# Side-chain swaps in a minibinder for a ribosomal RNA methyltransferase

The target is ribosomal RNA large subunit methyltransferase H from Bacillota.

Target sequence: MIKIKFIVIGSLKEDYLVKMEKEYLKRLSKYASVNITEFKETPFEANKLTKETINKIVSLEDKKILEKINKEDVLILLDLKGKSLTSEEFSFKLNDYISNLRGDIVISIGGPLGVSEELRNRANLRLKLSDLTFTHQFTRILILEQLYRAFKIINHENYHY

Starting binder sequence: MESVKEQIARLFNKLMEALAEFRRGDDNGAGFESLLVELRELLRRARASGGYSPEEIAILQDMIPYAELMKREARARREARRQ

A model of the two together, with the target as the first chain:
Amino acid sequence: MIKIKFIVIGSLKEDYLVKMEKEYLKRLSKYASVNITEFKETPFEANKLTKETINKIVSLEDKKILEKINKEDVLILLDLKGKSLTSEEFSFKLNDYISNLRGDIVISIGGPLGVSEELRNRANLRLKLSDLTFTHQFTRILILEQLYRAFKIINHENYHY
Amino acid sequence: MESVKEQIARLFNKLMEALAEFRRGDDNGAGFESLLVELRELLRRARASGGYSPEEIAILQDMIPYAELMKREARARREARRQ
Repeated sequence: MIKIKFIVIGSLKEDYLVKMEKEYLKRLSKYASVNITEFKETPFEANKLTKETINKIVSLEDKKILEKINKEDVLILLDLKGKSLTSEEFSFKLNDYISNLRGDIVISIGGPLGVSEELRNRANLRLKLSDLTFTHQFTRILILEQLYRAFKIINHENYHY
Repeated sequence: MESVKEQIARLFNKLMEALAEFRRGDDNGAGFESLLVELRELLRRARASGGYSPEEIAILQDMIPYAELMKREARARREARRQ
């Protein structure tokens, strides 16, 4: 069974979001061993943010993420500047990674201020979930749904590749 | 009386039900449309009353575009089947 590591900045603050996440993890357990590692957000005051302080915070947060990623891991990074894929396109991409996998699949969500160029450069896929901007907590639920749909497509369609 | 958190949780359960219908492949978006009606009304009342926290309002605001997206996907799948 393949291993998928979620590495996220921040936590779910509402019980119904925690319950929804647990439900998706249960459904995903049929396809993969899924683990979630959370790092705390770096505190900031919005009225004191500059481009320099934003970059510093993002770099510190993303360094924690990068330290958990091994050389052979496939990194899928949620990135508002990334590629929009249909569920079918994402499923094909995911299946290709699984077929050639030597490490783990890592899915990462950066902090509220964004992601660093270093993390973008490490990513094997920079994925944009939607043109809509969602909150950090809701984005975490949405990627689980998209991952579940991808596995359903992979397992319900005959692949000869 | 239903608390703010209980109202949000109930609408989240409706989202899960609509997603289950979508996964079964027999939803033309009706479940998401019903949810959208309730979400928009709740958001309107929340803005008018001031009885909701900014986080609660933000989650409601996220659920609406997600349900709209899923409604569009359900409709597109149904249209593809007709062909």

Every structure and effect reported here comes from computation, and none has been measured.

Variant 1. The starting binder, our first reference, receives F12L, E17S and M63L. Its Phe12, in helix 1, rests against target Tyr16, Leu17, Met20 and Phe138. Its Met63, in helix 3, also meets Phe138, while Glu17 has no lasting partner. Predicted binding is reduced. The variant cannot be placed reliably on the target, and no single swap can be blamed.

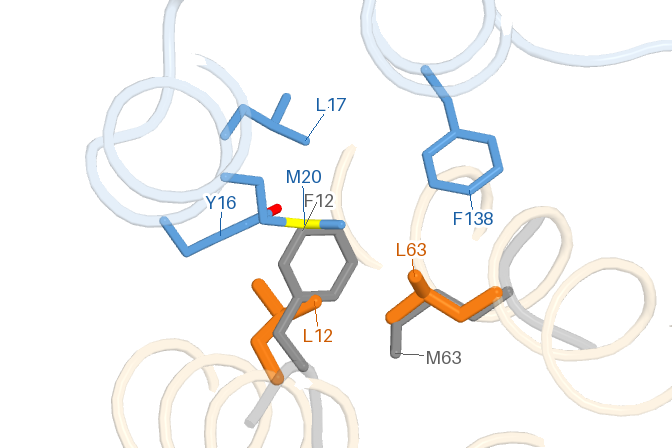
F12L and M63L near target Tyr16, Leu17, Met20 and Phe138, with old side chains in gray, new ones in orange and target residues in blue. Each close-up shows one of several predicted models, with close polar atoms joined by dashes; some don't hold up in repeat predictions, and the text doesn't count them.

Variant 2. I59Y replaces a helix 3 isoleucine that lies against target Tyr16. The swap reduces predicted binding and leaves the binder's position uncertain. A large, rigid ring with a polar tip may fit poorly in the space isoleucine occupies.

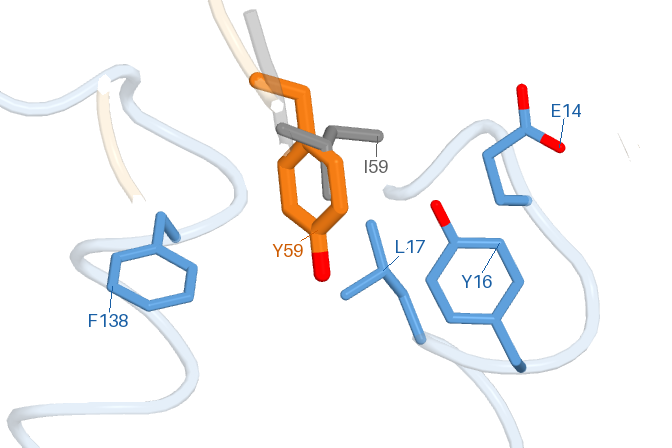
I59Y with target Glu14, Tyr16, Leu17 and Phe138.

Variant 3. A9I, F12M, I59L and E73F come together. Binder Ala9, Phe12 and Ile59 all touch target Tyr16, and binder Glu73 forms a salt bridge with target Arg149. Predicted binding is reduced, with no dependable model of the complex. Phenylalanine cannot keep the charge pair, but the three changes around Tyr16 could matter as much.

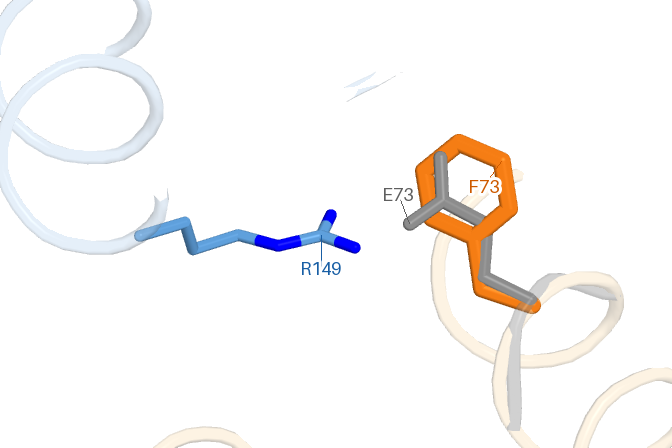
E73F beside target Arg149, with the variant overlaid on the reference pose.

Variant 4. The swaps are F22Y, E56R and P65G. Binder Phe22 grazes target Arg149, Glu56 has no regular contact, and Pro65 sits against target Leu132. Predicted binding is improved, making this the new reference. Tyr22 and Gly65 only brush those same partners, Arg56 just reaches target Glu14, and binder Ile59 eases away from Tyr16. A positive charge near Glu14 could help, as could removing a proline from helix 3, but their effects cannot be separated.

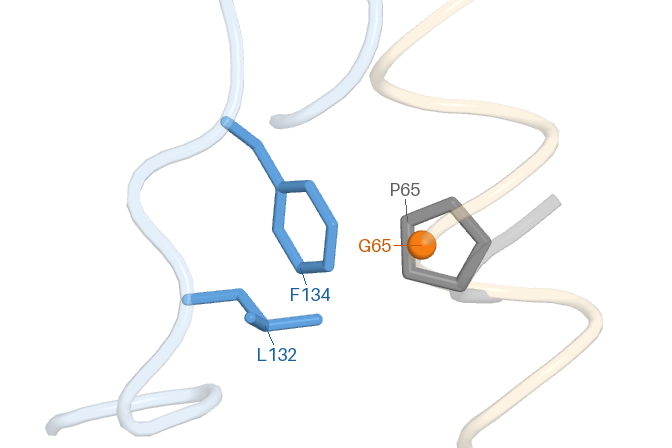
P65G with target Leu132 and Phe134.

Variant 5. N13P changes a helix 1 asparagine that lightly touches target Met20. The swap improves predicted binding and is carried forward. Pro13 settles against Met20, and binder Arg23 gains contact with target Arg149. Proline usually strains a helix, but here its nonpolar ring may suit the methionine better than a polar amide does.

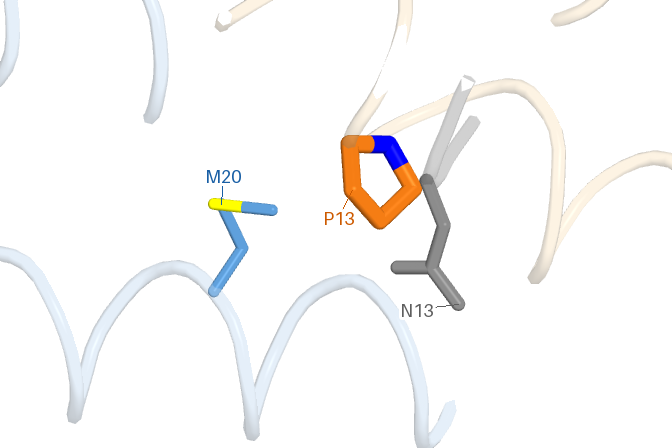
N13P next to target Met20.

Variant 6. This variant combines P13K, D62L and G65S. Binder Pro13 contacts target Met20, and Gly65 skims Leu132. Binder Asp62 lies against target Phe134, Thr135 and Phe138, hydrogen bonding to both the side chain and backbone of Thr135. Predicted binding is greatly reduced, and no trustworthy placement emerges. Leucine's side chain cannot make those hydrogen bonds, a plausible cause, though the other swaps may contribute.

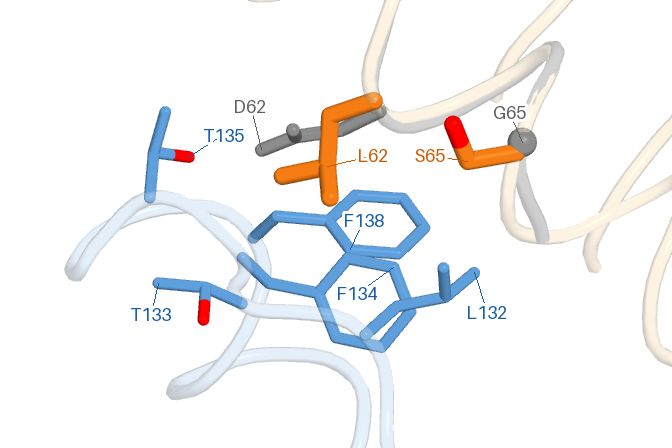
D62L and G65S overlaid on the reference pose, with target Leu132, Phe134, Thr135 and Phe138.

Variant 7. L69M alters a helix 3 leucine that leans on target Leu132. The result is reduced predicted binding. Met69 makes only a glancing contact with target Ser130, and binder Met16 loses its packing against target Tyr24. Branched leucine probably holds the hydrophobic contact with Leu132 better than flexible methionine.

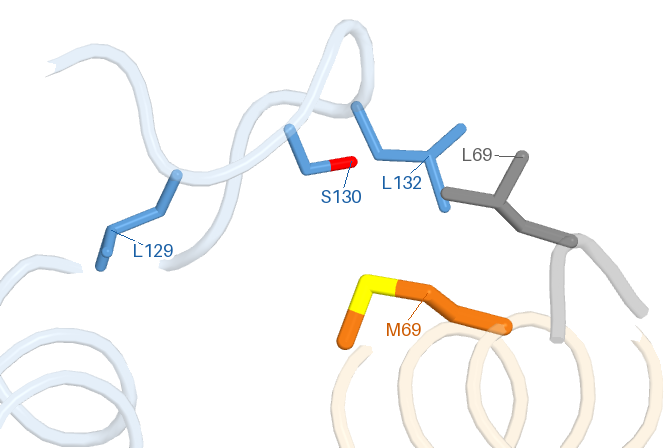
L69M with target Leu129, Ser130 and Leu132.

Variant 8. F12L is now made alone. In the reference, Phe12 reaches target Tyr16, Leu17, Met20, Phe138 and Ile141. Predicted binding is greatly improved, and the variant becomes the reference. Leu12 keeps only Tyr16 and Met20, while binder Lys5 gains contact with Tyr16. The smaller side chain may let helix 1 seat more comfortably, despite touching less. The same swap appears in variant 1, so its effect there may be masked by the accompanying swaps or depend on the background.

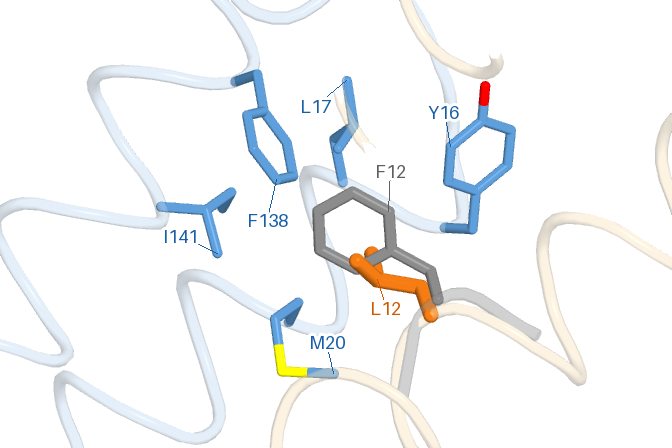
F12L with target Tyr16, Leu17, Met20, Phe138 and Ile141.

Variant 9. A67G removes the methyl group from a helix 3 residue with no consistent target contact. Predicted binding is reduced. Gly67 also stays clear of the target, although binder Ile59 regains Tyr16 and binder Tyr66 hydrogen bonds to target Glu145. These gains do not explain the result; glycine may loosen the helix.

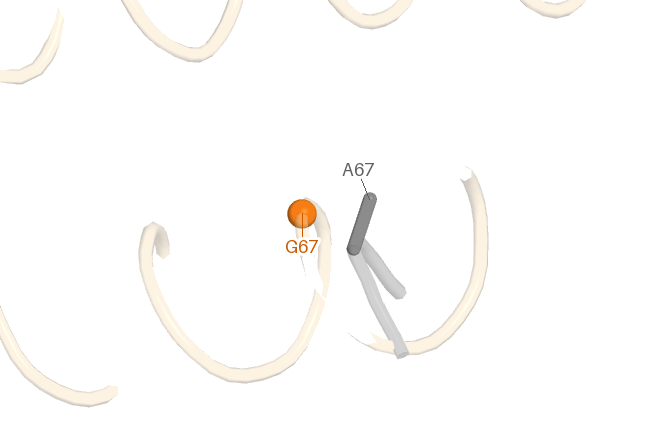
A67G, with no target residue close enough to be drawn.

Variant 10. I59M replaces an isoleucine that now only skirts target Glu14, Tyr16, Leu17, Thr135 and Gln137. This reduces predicted binding. Yet Met59 packs against target Leu17 and Phe138, and binder Arg23 adds a hydrogen bond to target Gln146. The contacts offer no clear reason for the loss.

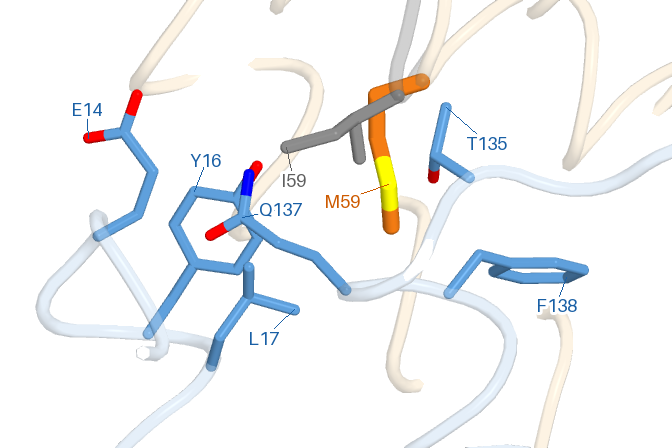
I59M with target Glu14, Tyr16, Leu17, Thr135, Gln137 and Phe138.

Variant 11. A9G, M16L and L19A all fall in helix 1. Binder Ala9 meets target Tyr16, Met16 spans target Met20, Tyr24, Ile141 and Glu145, and Leu19 adjoins Glu145. Predicted binding is essentially unchanged, so the reference stays. Gly9 hardly reaches Tyr16, Leu16 retains Met20 and Tyr24, and Ala19 loses contact. Either the lost contacts matter little or the swaps offset each other.

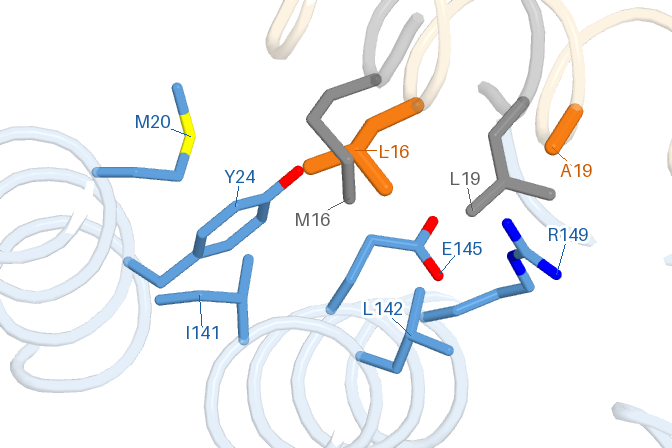
M16L and L19A with target Met20, Tyr24, Ile141 and Glu145.

Variant 12. D62P replaces the aspartate that hydrogen bonds to target Thr135 and lies against Phe134 and Phe138. On its own, this swap greatly reduces predicted binding, and the binder has no well-defined position. Proline both removes the carboxylate and may distort helix 3. Together with variant 6, the result suggests that Asp62 anchors the binder to this target loop.

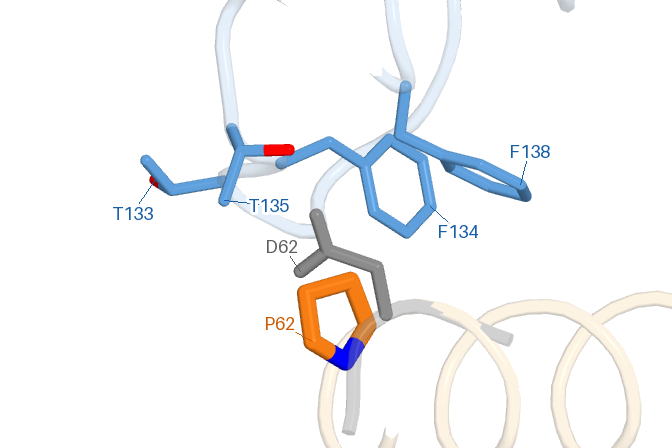
D62P overlaid on the reference pose, with target Phe134, Thr135 and Phe138.

Variant 13. The swaps are P13V, A20D and Y66V. Binder Pro13 rests on target Met20, Ala20 has no stable partner, and Tyr66 covers target Phe134, Phe138 and Leu142. Predicted binding is greatly reduced. Val13 scarcely meets Met20, though Asp20 forms a salt bridge with target Arg27 and binder Arg81 gains contact, including a hydrogen bond, with target His160. Val66 keeps the tyrosine's partners but presumably covers them less fully. That may contribute, although none of the swaps is isolated.

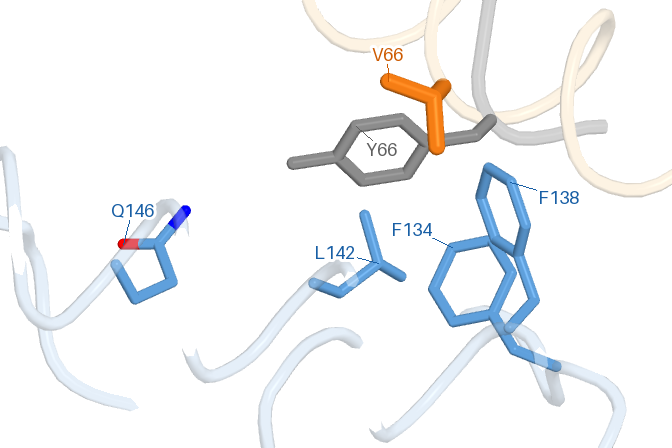
Y66V with target Phe134, Phe138, Leu142 and Gln146.

Variant 14. A9G, L12I, R56L and Y66R are made together. Binder Ala9 and Leu12 share target Tyr16, with Leu12 also on Met20. Binder Arg56 now forms a salt bridge with target Glu14, and Tyr66 lies over Phe134, Phe138 and Leu142. The combination greatly reduces predicted binding and yields no reliable complex. Possible causes include the lost charge pair, an arginine facing a hydrophobic patch, and isoleucine's different branching.

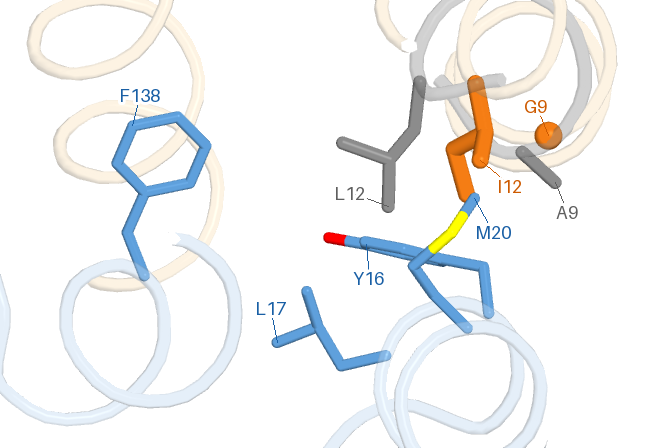
L12I and A9G overlaid on the reference pose, with target Tyr16, Leu17, Met20 and Phe138.

Variant 15. This variant carries A20D, R24E, I59M and R82A. Binder Ala20 and Arg82 have no persistent contacts, Arg24 brushes target Arg149, Tyr159, His160 and Tyr161, and Ile59 loosely borders Tyr16, Leu17 and their neighbors. Predicted binding is improved, and all four swaps enter the reference. Asp20 pairs with target Arg27, while Glu24 and Ala82 make no steady contact. Met59 packs against target Tyr16, Leu17 and Phe138, as binder Met63 lets go of Phe138. Because I59M alone reduces predicted binding, the gain seems to need the other swaps. All three make the binder more negative, which may suit target Arg27 and Arg149.

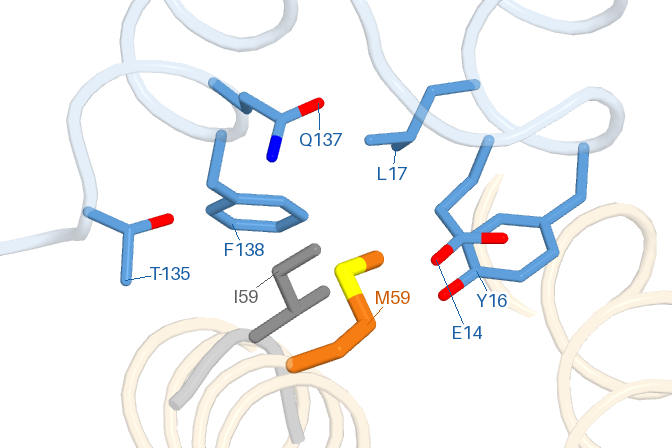
I59M with target Glu14, Tyr16, Leu17, Thr135, Gln137 and Phe138.

Variant 16. The swaps are A9G, D20G, Y22F and A58E. Binder Ala9 contacts target Tyr16 and Asp20 pairs with target Arg27, while Tyr22 and Ala58 graze target Arg149 and Thr135, respectively. Predicted binding is reduced. Gly20 and Phe22 lose their partners, Gly9 keeps only a faint contact, and Glu58 remains at the edge of Thr135. Contacts shift along helix 1, including a new salt bridge from binder Lys5 to target Asp15. Losing the Arg27 pair and adding two helix-loosening glycines are plausible causes.

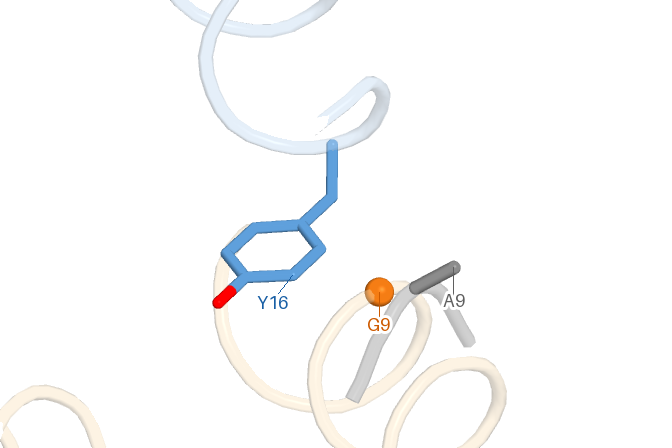
A9G beside target Tyr16.

The best design overall is variant 15, with greatly improved predicted binding over the start and a confidently modelled interface. It carries F12L, N13P, A20D, F22Y, R24E, E56R, I59M, P65G and R82A.

Final binder sequence: MESVKEQIARLLPKLMEALDEYREGDDNGAGFESLLVELRELLRRARASGGYSPERIAMLQDMIGYAELMKREARARREARAQ

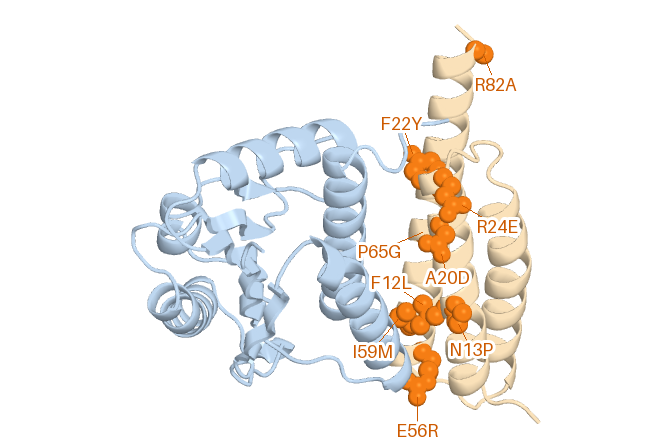
The final complex, with the target in pale blue, the binder in pale orange and side chains that differ from the start as orange spheres.

The predictions favor a binder that covers this target's hydrophobic face with closely fitting side chains. In binder helix 1, leucine is preferred to phenylalanine at position 12, against target Tyr16 and Met20, with Ile8, Ala9 and Met16 packing alongside. Proline is preferred to asparagine at 13. In helix 3, the favored set includes Leu69 on target Leu132 and Tyr66 over target Phe134, Phe138 and Leu142, although Tyr66 is never swapped alone. Binder Met59 fits against target Tyr16, Leu17 and Phe138, but is favored only together with other swaps.

The best-supported polar anchor is binder Asp62, hydrogen bonded to target Thr135. Around it and the hydrophobic face, the best model pairs binder Asp20 with target Arg27, Arg23 with target Glu145, Arg56 with target Glu14, and Glu73 with target Arg149, though no variant isolates these pairs. The predictions argue against replacing Asp62 with proline or, less certainly, leucine, and against tyrosine at 59, methionine at 69 and glycine at 67. Extra contacts alone are a poor guide to improved predicted binding.